# Shaping a minibinder against a DUF4258 protein

The target is a DUF4258 domain-containing protein from Candidatus Woesearchaeota.

Target sequence: MSLRDKILGSEHVRERMEQRNISEKDIDAALNGEEISLDNGSTLRVGEVGDRHPSVVGDDITDYTVFNMTHKELVRYKRKHGAK

Starting binder sequence: SAVEEFFRLFRESPEAGAKYVEEVLERASKESIEEVIEALKQFANSLDEAEKINPTYAMDFRFTVADYLRESGLKKDKKYKKAYDEIDDLIFGR

In silico complex, binder last:
Amino acid sequence: MSLRDKILGSEHVRERMEQRNISEKDIDAALNGEEISLDNGSTLRVGEVGDRHPSVVGDDITDYTVFNMTHKELVRYKRKHGAK
Amino acid sequence: SAVEEFFRLFRESPEAGAKYVEEVLERASKESIEEVIEALKQFANSLDEAEKINPTYAMDFRFTVADYLRESGLKKDKKYKKAYDEIDDLIFGR
């Protein structure tokens, strides 16, 4: 089962996609985007669709979630968490 | 408190914690803007601790709080602009 299939098969992810107006195309953008490692070994994947950064975070252990960031929010997140 | 109940749920089921935050904020919005401000402050102050428990769902929690802050109307109201800035700084840092 591909990573994409695992993410899009998650009931929580589907709920957040609907609530946050995130399409499957947005998920594809995130999966092809910048990868940022979290302290627990999970990966945050950040896409770019126009002025939005649709993002996916998680792994098989923590499950997955999805959200949008603005460019400003992405910059501030990286600064707060010391991301490269 | 709402924060104590959030953490009890979040440790057992991060999804349950996330839904509880939404429920608390929705209920507060039916009461008053002051109730929304207090709930947002309490949850925003809890974000860093939530990261220590589950970094993945703490991101979900962070953006749930951010979404409710953006939809609150606080930024556009001079009476509440200071509260908006304070909560925004708790969520993202300045």

All structures and changes in binding described here are computed, not measured.

## The second helix and the binder's far end

The first trial changes glutamate 15 to arginine and glutamate 22 to tyrosine, and the predicted interface is about as good as that of the starting design, which remains the baseline. In the binder's second helix, Arg15 replaces a like-charge encounter with salt bridges to target Glu11 and Glu15. However, binder positions 19 and 22 lose their bridges, so gains and losses may cancel.

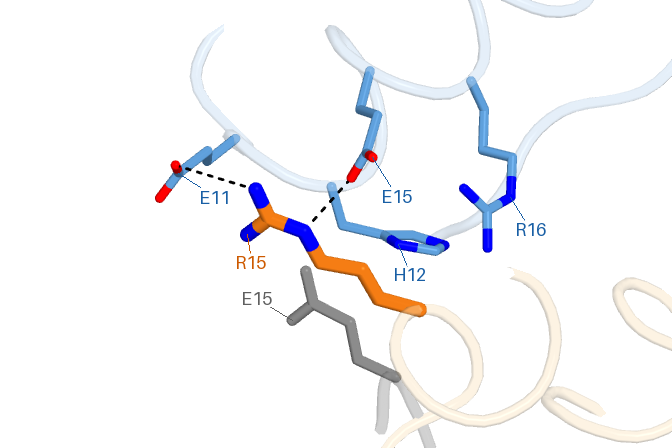
Glutamate 15 to arginine, with the old side chain gray, the new one orange, and target Glu11, His12, Glu15 and Arg16 blue. Dashes in these pictures mark polar contacts in a single prediction; the description keeps to bonds found in a majority of the models.

Carrying proline 55 to alanine and phenylalanine 92 to tryptophan, the binder is predicted to attach less firmly. Ala55 still rests against target Asn40, and the larger Trp92 adds target Tyr77 to its contacts with Glu73 and Arg76. Binder Asp60 loses a hydrogen bond to target His12, but the contacts offer no clear cause.

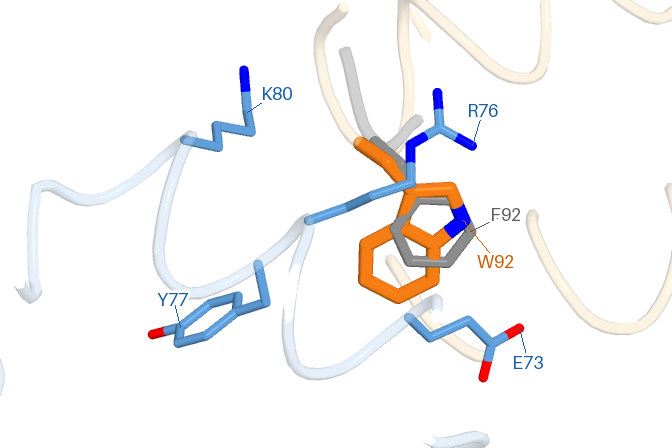
Phenylalanine 92 to tryptophan, beside target Glu73, Arg76 and Tyr77.

Next come aspartate 88 to asparagine and arginine 94 to isoleucine, which diminish predicted binding. Neutral Asn88 gives up the salt bridge to target Arg76, while the binder's last residue only grazes the target in either form. Binder Lys19 also loses its bridge, so the cost may be spread out.

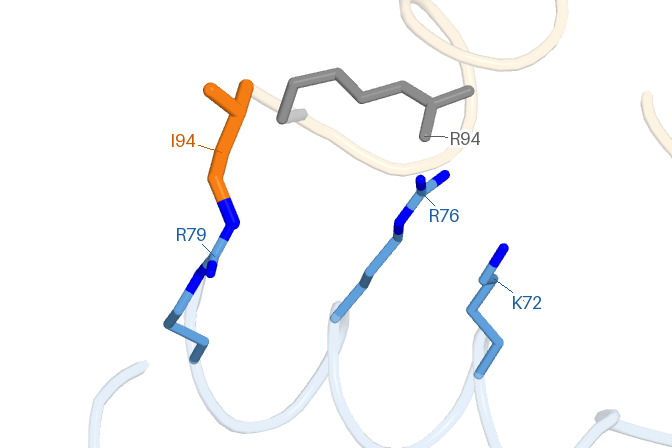
Arginine 94 to isoleucine, near target Arg76 and Arg79.

## The fourth helix and the target's strands

With tyrosine 57 to phenylalanine and phenylalanine 63 to methionine, the binder is expected to grip more tightly, and this design becomes the baseline. Without its hydroxyl, ring 57 touches target Asp63, Tyr64 and Thr65 as well as His12. Flexible Met63 keeps the hydrophobic contact with target Phe67 and Met69. Either change could account for the gain.

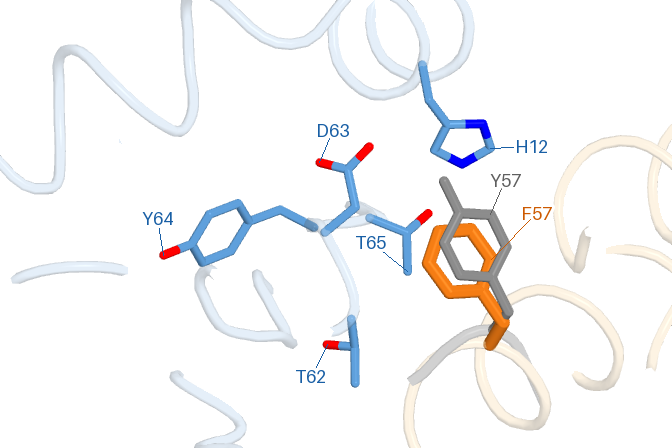
Tyrosine 57 to phenylalanine, among target His12, Asp63, Tyr64 and Thr65.

For threonine 64 to glutamate with leucine 90 to glutamate, the modelled interface is worse than the baseline's. Binder Thr64 hydrogen-bonds to target Arg20, whereas the longer Glu64 hardly meets it, suggesting that an opposite charge needs the right geometry to help. Binder position 90 stays marginal, beside target Lys80.

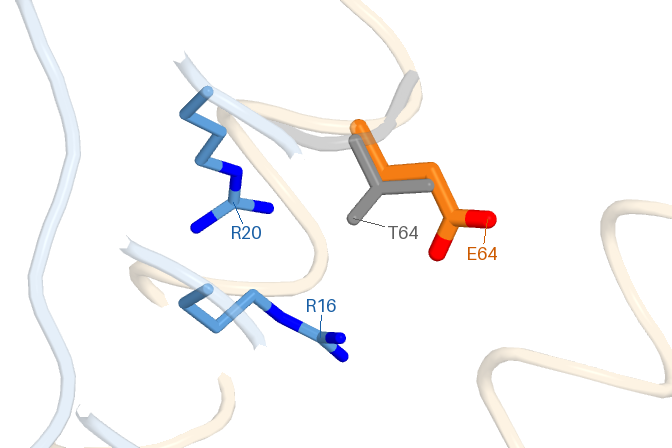
Threonine 64 to glutamate, near target Arg16 and Arg20.

Carrying phenylalanine 57 to leucine and leucine 90 to phenylalanine, the binder is predicted to attach far less firmly. Leu57 loses the ring's contacts with target His12, Asp63, Tyr64 and Thr65, while position 90 still only brushes target Lys80. A flat ring probably fits site 57 better than a branched chain.

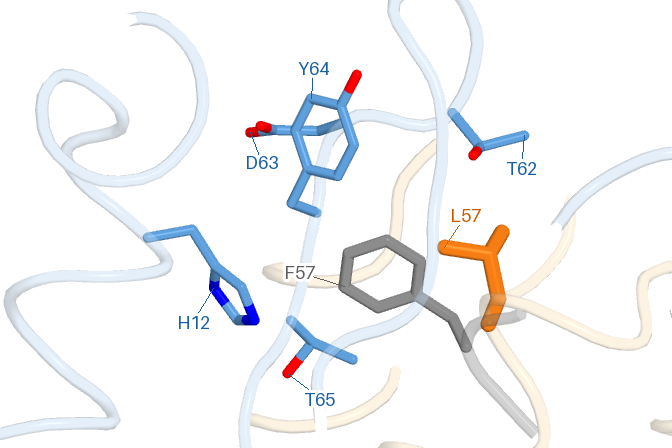
Phenylalanine 57 to leucine, with target His12 and Thr62 through Thr65.

This trial examines aspartate 60 to tyrosine and methionine 63 to leucine, and predicted binding falls sharply. In the baseline, Asp60 forms salt bridges with target Arg16 and Arg20 and hydrogen-bonds to Thr65. A bulky, neutral ring would plausibly disrupt that network, but the variant cannot be placed reliably on the target, and Leu63 may contribute.

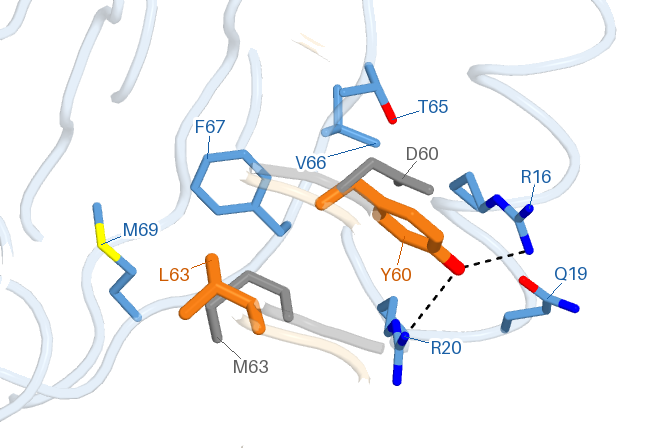
Aspartate 60 to tyrosine and methionine 63 to leucine, with target Arg16, Arg20, Thr65, Phe67 and Met69.

After threonine 56 to valine and isoleucine 91 to leucine, the expected grip is tighter, and both changes enter the baseline. Valine swaps threonine's hydroxyl for a methyl, trading hydrogen bonds to target Asn40, Ser42 and Thr62 for wider packing that now includes Asp59, Asp63 and Tyr64. Binder Glu51 takes up a hydrogen bond to target Asn40. Leu91 has no lasting target contact, making Val56 the likelier contributor, though it is not tested alone.

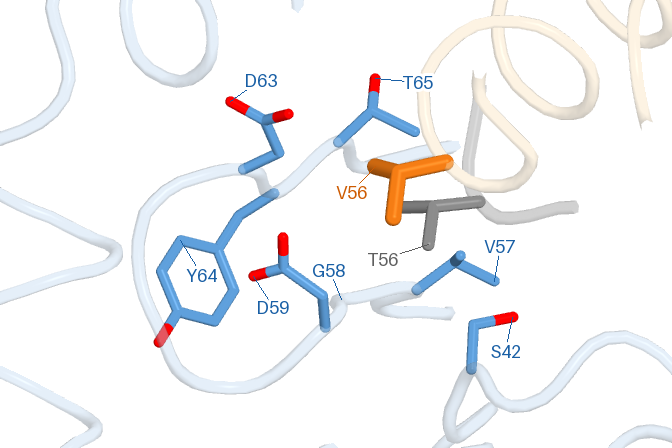
Threonine 56 to valine, against target Val57, Gly58, Asp59, Asp63 and Tyr64.

## Around the target's Arg76 and Arg16

For leucine 74 to alanine with aspartate 88 to serine, the predicted interface roughly equals the baseline's, and as with every tie, the baseline stays. Binder loop position 74 has no persistent target contact. Ser88 replaces the salt bridge to target Arg76 with a hydrogen bond and keeps the backbone one.

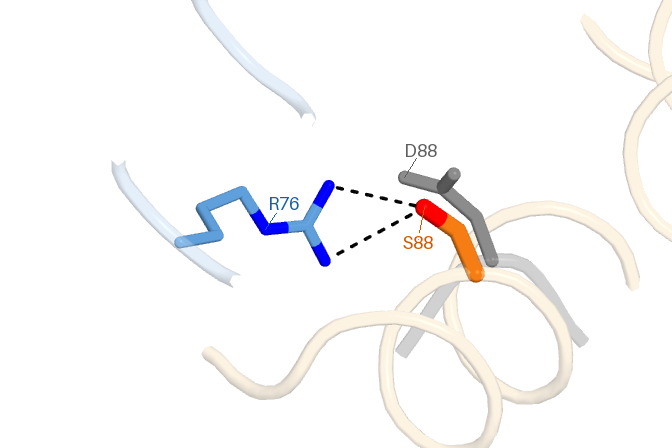
Aspartate 88 to serine, beside target Arg76.

Carrying serine 32 to glycine and aspartate 88 to serine, the binder is expected to attach about as firmly. Loop position 32 engages the target in neither form, and Ser88 again hydrogen-bonds to target Arg76. A neutral partner for this arginine apparently suffices if it maintains contact.

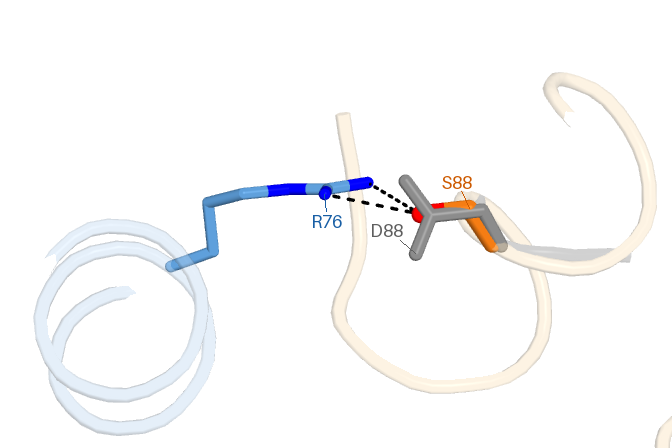
Aspartate 88 to serine, with target Arg76 drawn.

Here the changes are glutamate 22 to aspartate and phenylalanine 61 to valine. Predicted binding is enhanced, and both are carried forward. The shorter Asp22 keeps the salt bridge to target Arg16, and position 61 has no stable target contact before or after. The contacts do not explain the gain; a less mobile bridge or repacking within the binder is possible.

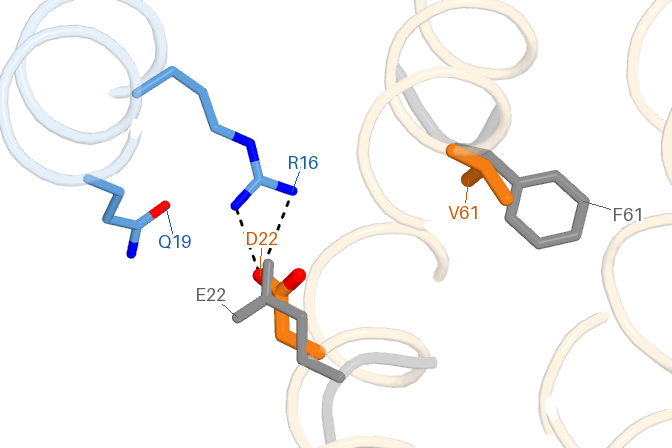
Glutamate 22 to aspartate and phenylalanine 61 to valine, with target Arg16 and Gln19.

## The end of the fifth helix

With phenylalanine 92 to asparagine and arginine 94 to leucine, the binder is predicted to grip more loosely. Phe92 lies across target Glu73, Arg76 and Tyr77, but small, polar Asn92 reaches only Arg76. The binder's tail also loses its backbone hydrogen bonds to target Arg76 and Arg79, so both changes may matter.

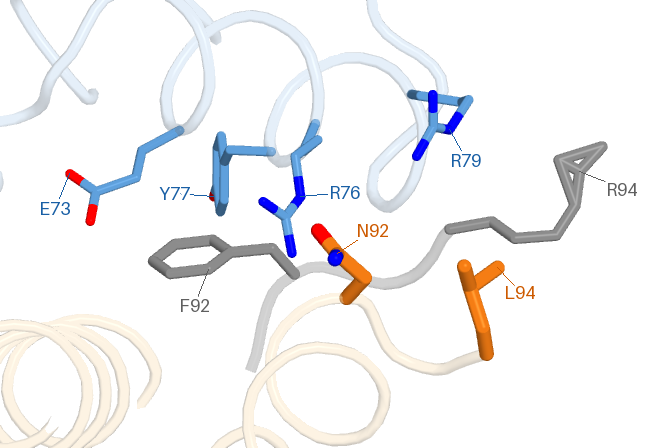
Phenylalanine 92 to asparagine and arginine 94 to leucine, with target Glu73, Arg76, Tyr77 and Arg79.

For valine 56 to threonine with phenylalanine 92 to glutamate, the computed interface is far worse than the baseline's. Thr56 regains a hydrogen bond to target Ser42 but packs only against Val57, and Glu92 touches only target Arg76. Thinning two packing patches at once probably explains the size of the loss.

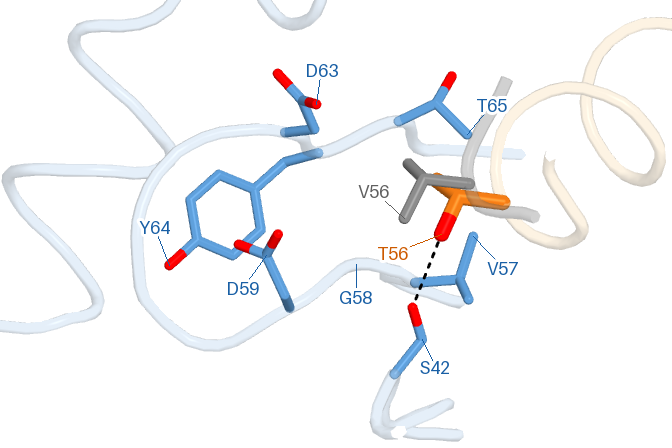
Valine 56 to threonine, near target Ser42, Val57, Asp63 and Tyr64.

Carrying aspartate 22 to glutamine and phenylalanine 92 to leucine, the binder is expected to attach less firmly. Gln22 offers target Arg16 a hydrogen bond in place of a salt bridge. Leu92 meets the same target residues as the ring, though with a smaller side chain. Either difference could be responsible.

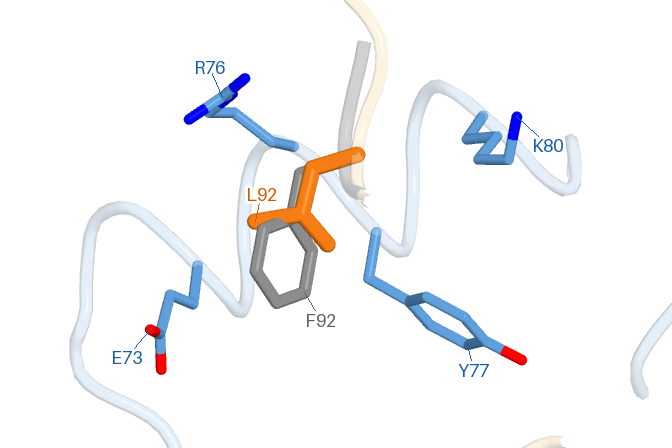
Phenylalanine 92 to leucine, beside target Glu73, Arg76 and Tyr77.

## The binder's tail and the patch at target His12

This trial examines alanine 18 to glycine and arginine 94 to asparagine, which leave predicted binding essentially unaffected. Position 18 only skims target Arg16 either way. Asn94 keeps the backbone hydrogen bond to target Arg79, which seems not to need the binder's arginine side chain.

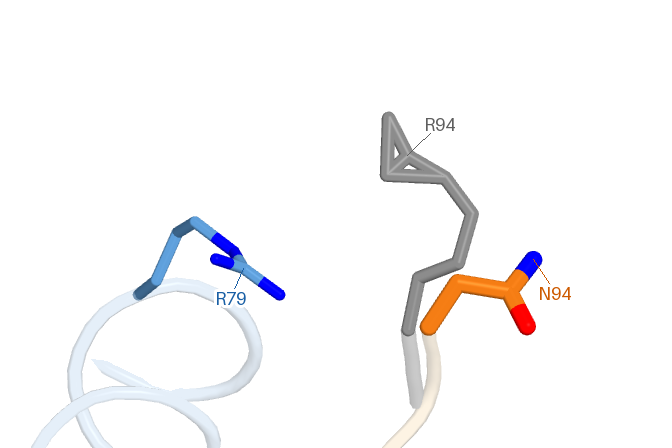
Arginine 94 to asparagine, beside target Arg79.

After phenylalanine 57 to tyrosine and methionine 59 to leucine, the modelled grip is about as tight as the baseline's. Either ring at 57 contacts target His12 and Asp63. Leu59, hydrophobic and close to methionine in size, covers the same target Val57, Phe67 and Tyr77.

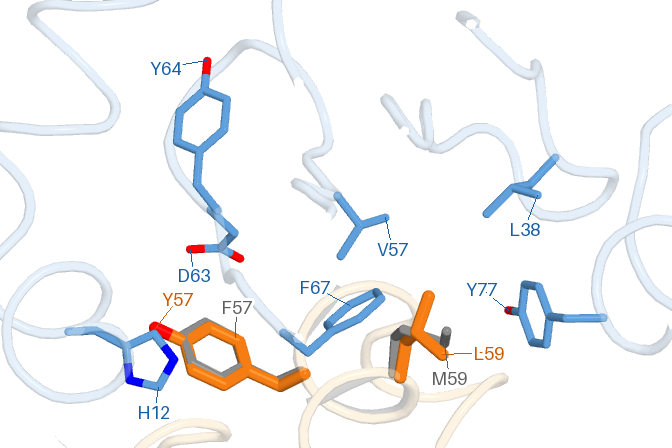
Methionine 59 to leucine and phenylalanine 57 to tyrosine, with target His12, Val57, Asp63, Phe67 and Tyr77.

For phenylalanine 57 to histidine with aspartate 89 to glutamine, the predicted interface is about equal to the baseline's. His57 preserves the ring's packing and adds a hydrogen bond to target Asp63, with no evident net benefit. Binder position 89 remains on the fringe of target Arg76 and Lys80.

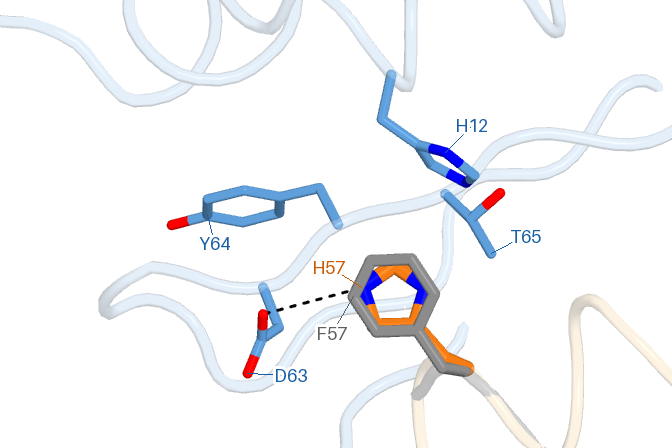
Phenylalanine 57 to histidine, among target His12, Asp63, Tyr64 and Thr65.

Carrying phenylalanine 57 to tyrosine and arginine 94 to proline, the binder is expected to attach with similar firmness. Tyr57 still meets target His12 and Asp63, and Pro94 retains the backbone bond to target Arg79. Tyrosine's showing here cautions against crediting the earlier gain to Phe57 alone.

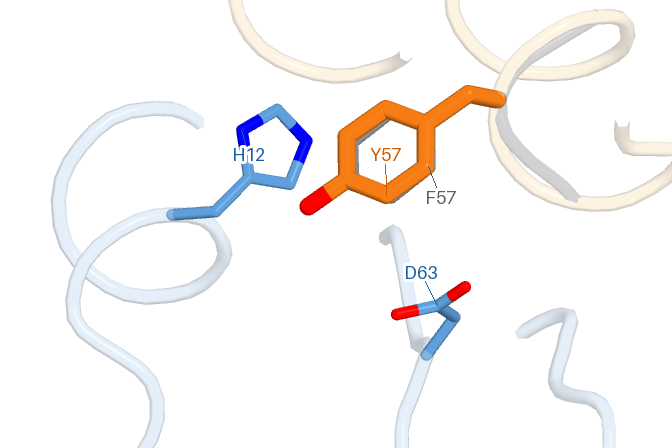
Phenylalanine 57 to tyrosine, beside target His12 and Asp63.

Here lysine 75 to glutamate accompanies arginine 94 to proline, and predicted binding is about unchanged. The charge reversal falls in a binder loop without a regular target partner, and Pro94 again preserves the backbone bond to target Arg79.

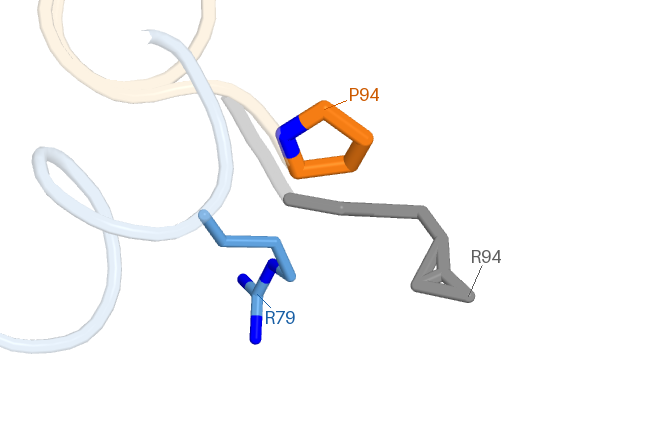
Arginine 94 to proline, beside target Arg79.

## The interface as a whole

The best design comes from the eleventh trial and is predicted to bind far better than the start. It carries Asp22, Val56, Phe57, Val61, Met63 and Leu91.

Final binder sequence: SAVEEFFRLFRESPEAGAKYVDEVLERASKESIEEVIEALKQFANSLDEAEKINPVFAMDVRMTVADYLRESGLKKDKKYKKAYDEIDDLLFGR

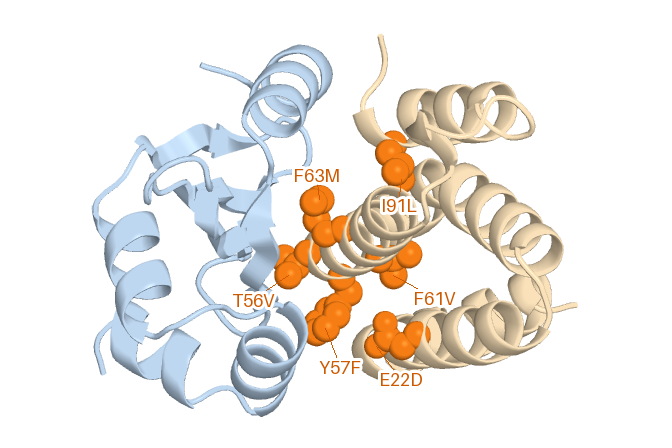
The final complex, with the target pale blue, the binder pale orange and side chains that differ from the start as orange spheres.

Because the changes come in pairs, preferences at single positions are inferences. The predictions favor a fourth helix that packs against the target's strands and His12, with nonpolar valine at 56, an aromatic ring at 57, methionine or leucine at 59, and methionine at 63. They also favor keeping binder Asp22, Asp60, Thr64 and Asp67 as acidic or hydrogen-bonding partners for target Arg16 and Arg20, although position 67 is never varied.

In the fifth helix, they favor phenylalanine at 92, lying across target Glu73, Arg76 and Tyr77, and aspartate or serine at 88. Binder position 94 accepts arginine, asparagine or proline, each keeping the backbone bond. The changes to avoid, on these predictions, are removing the ring at 57, putting bulk at 60, replacing Thr64 with glutamate, and making the packing positions 56 and 92 polar.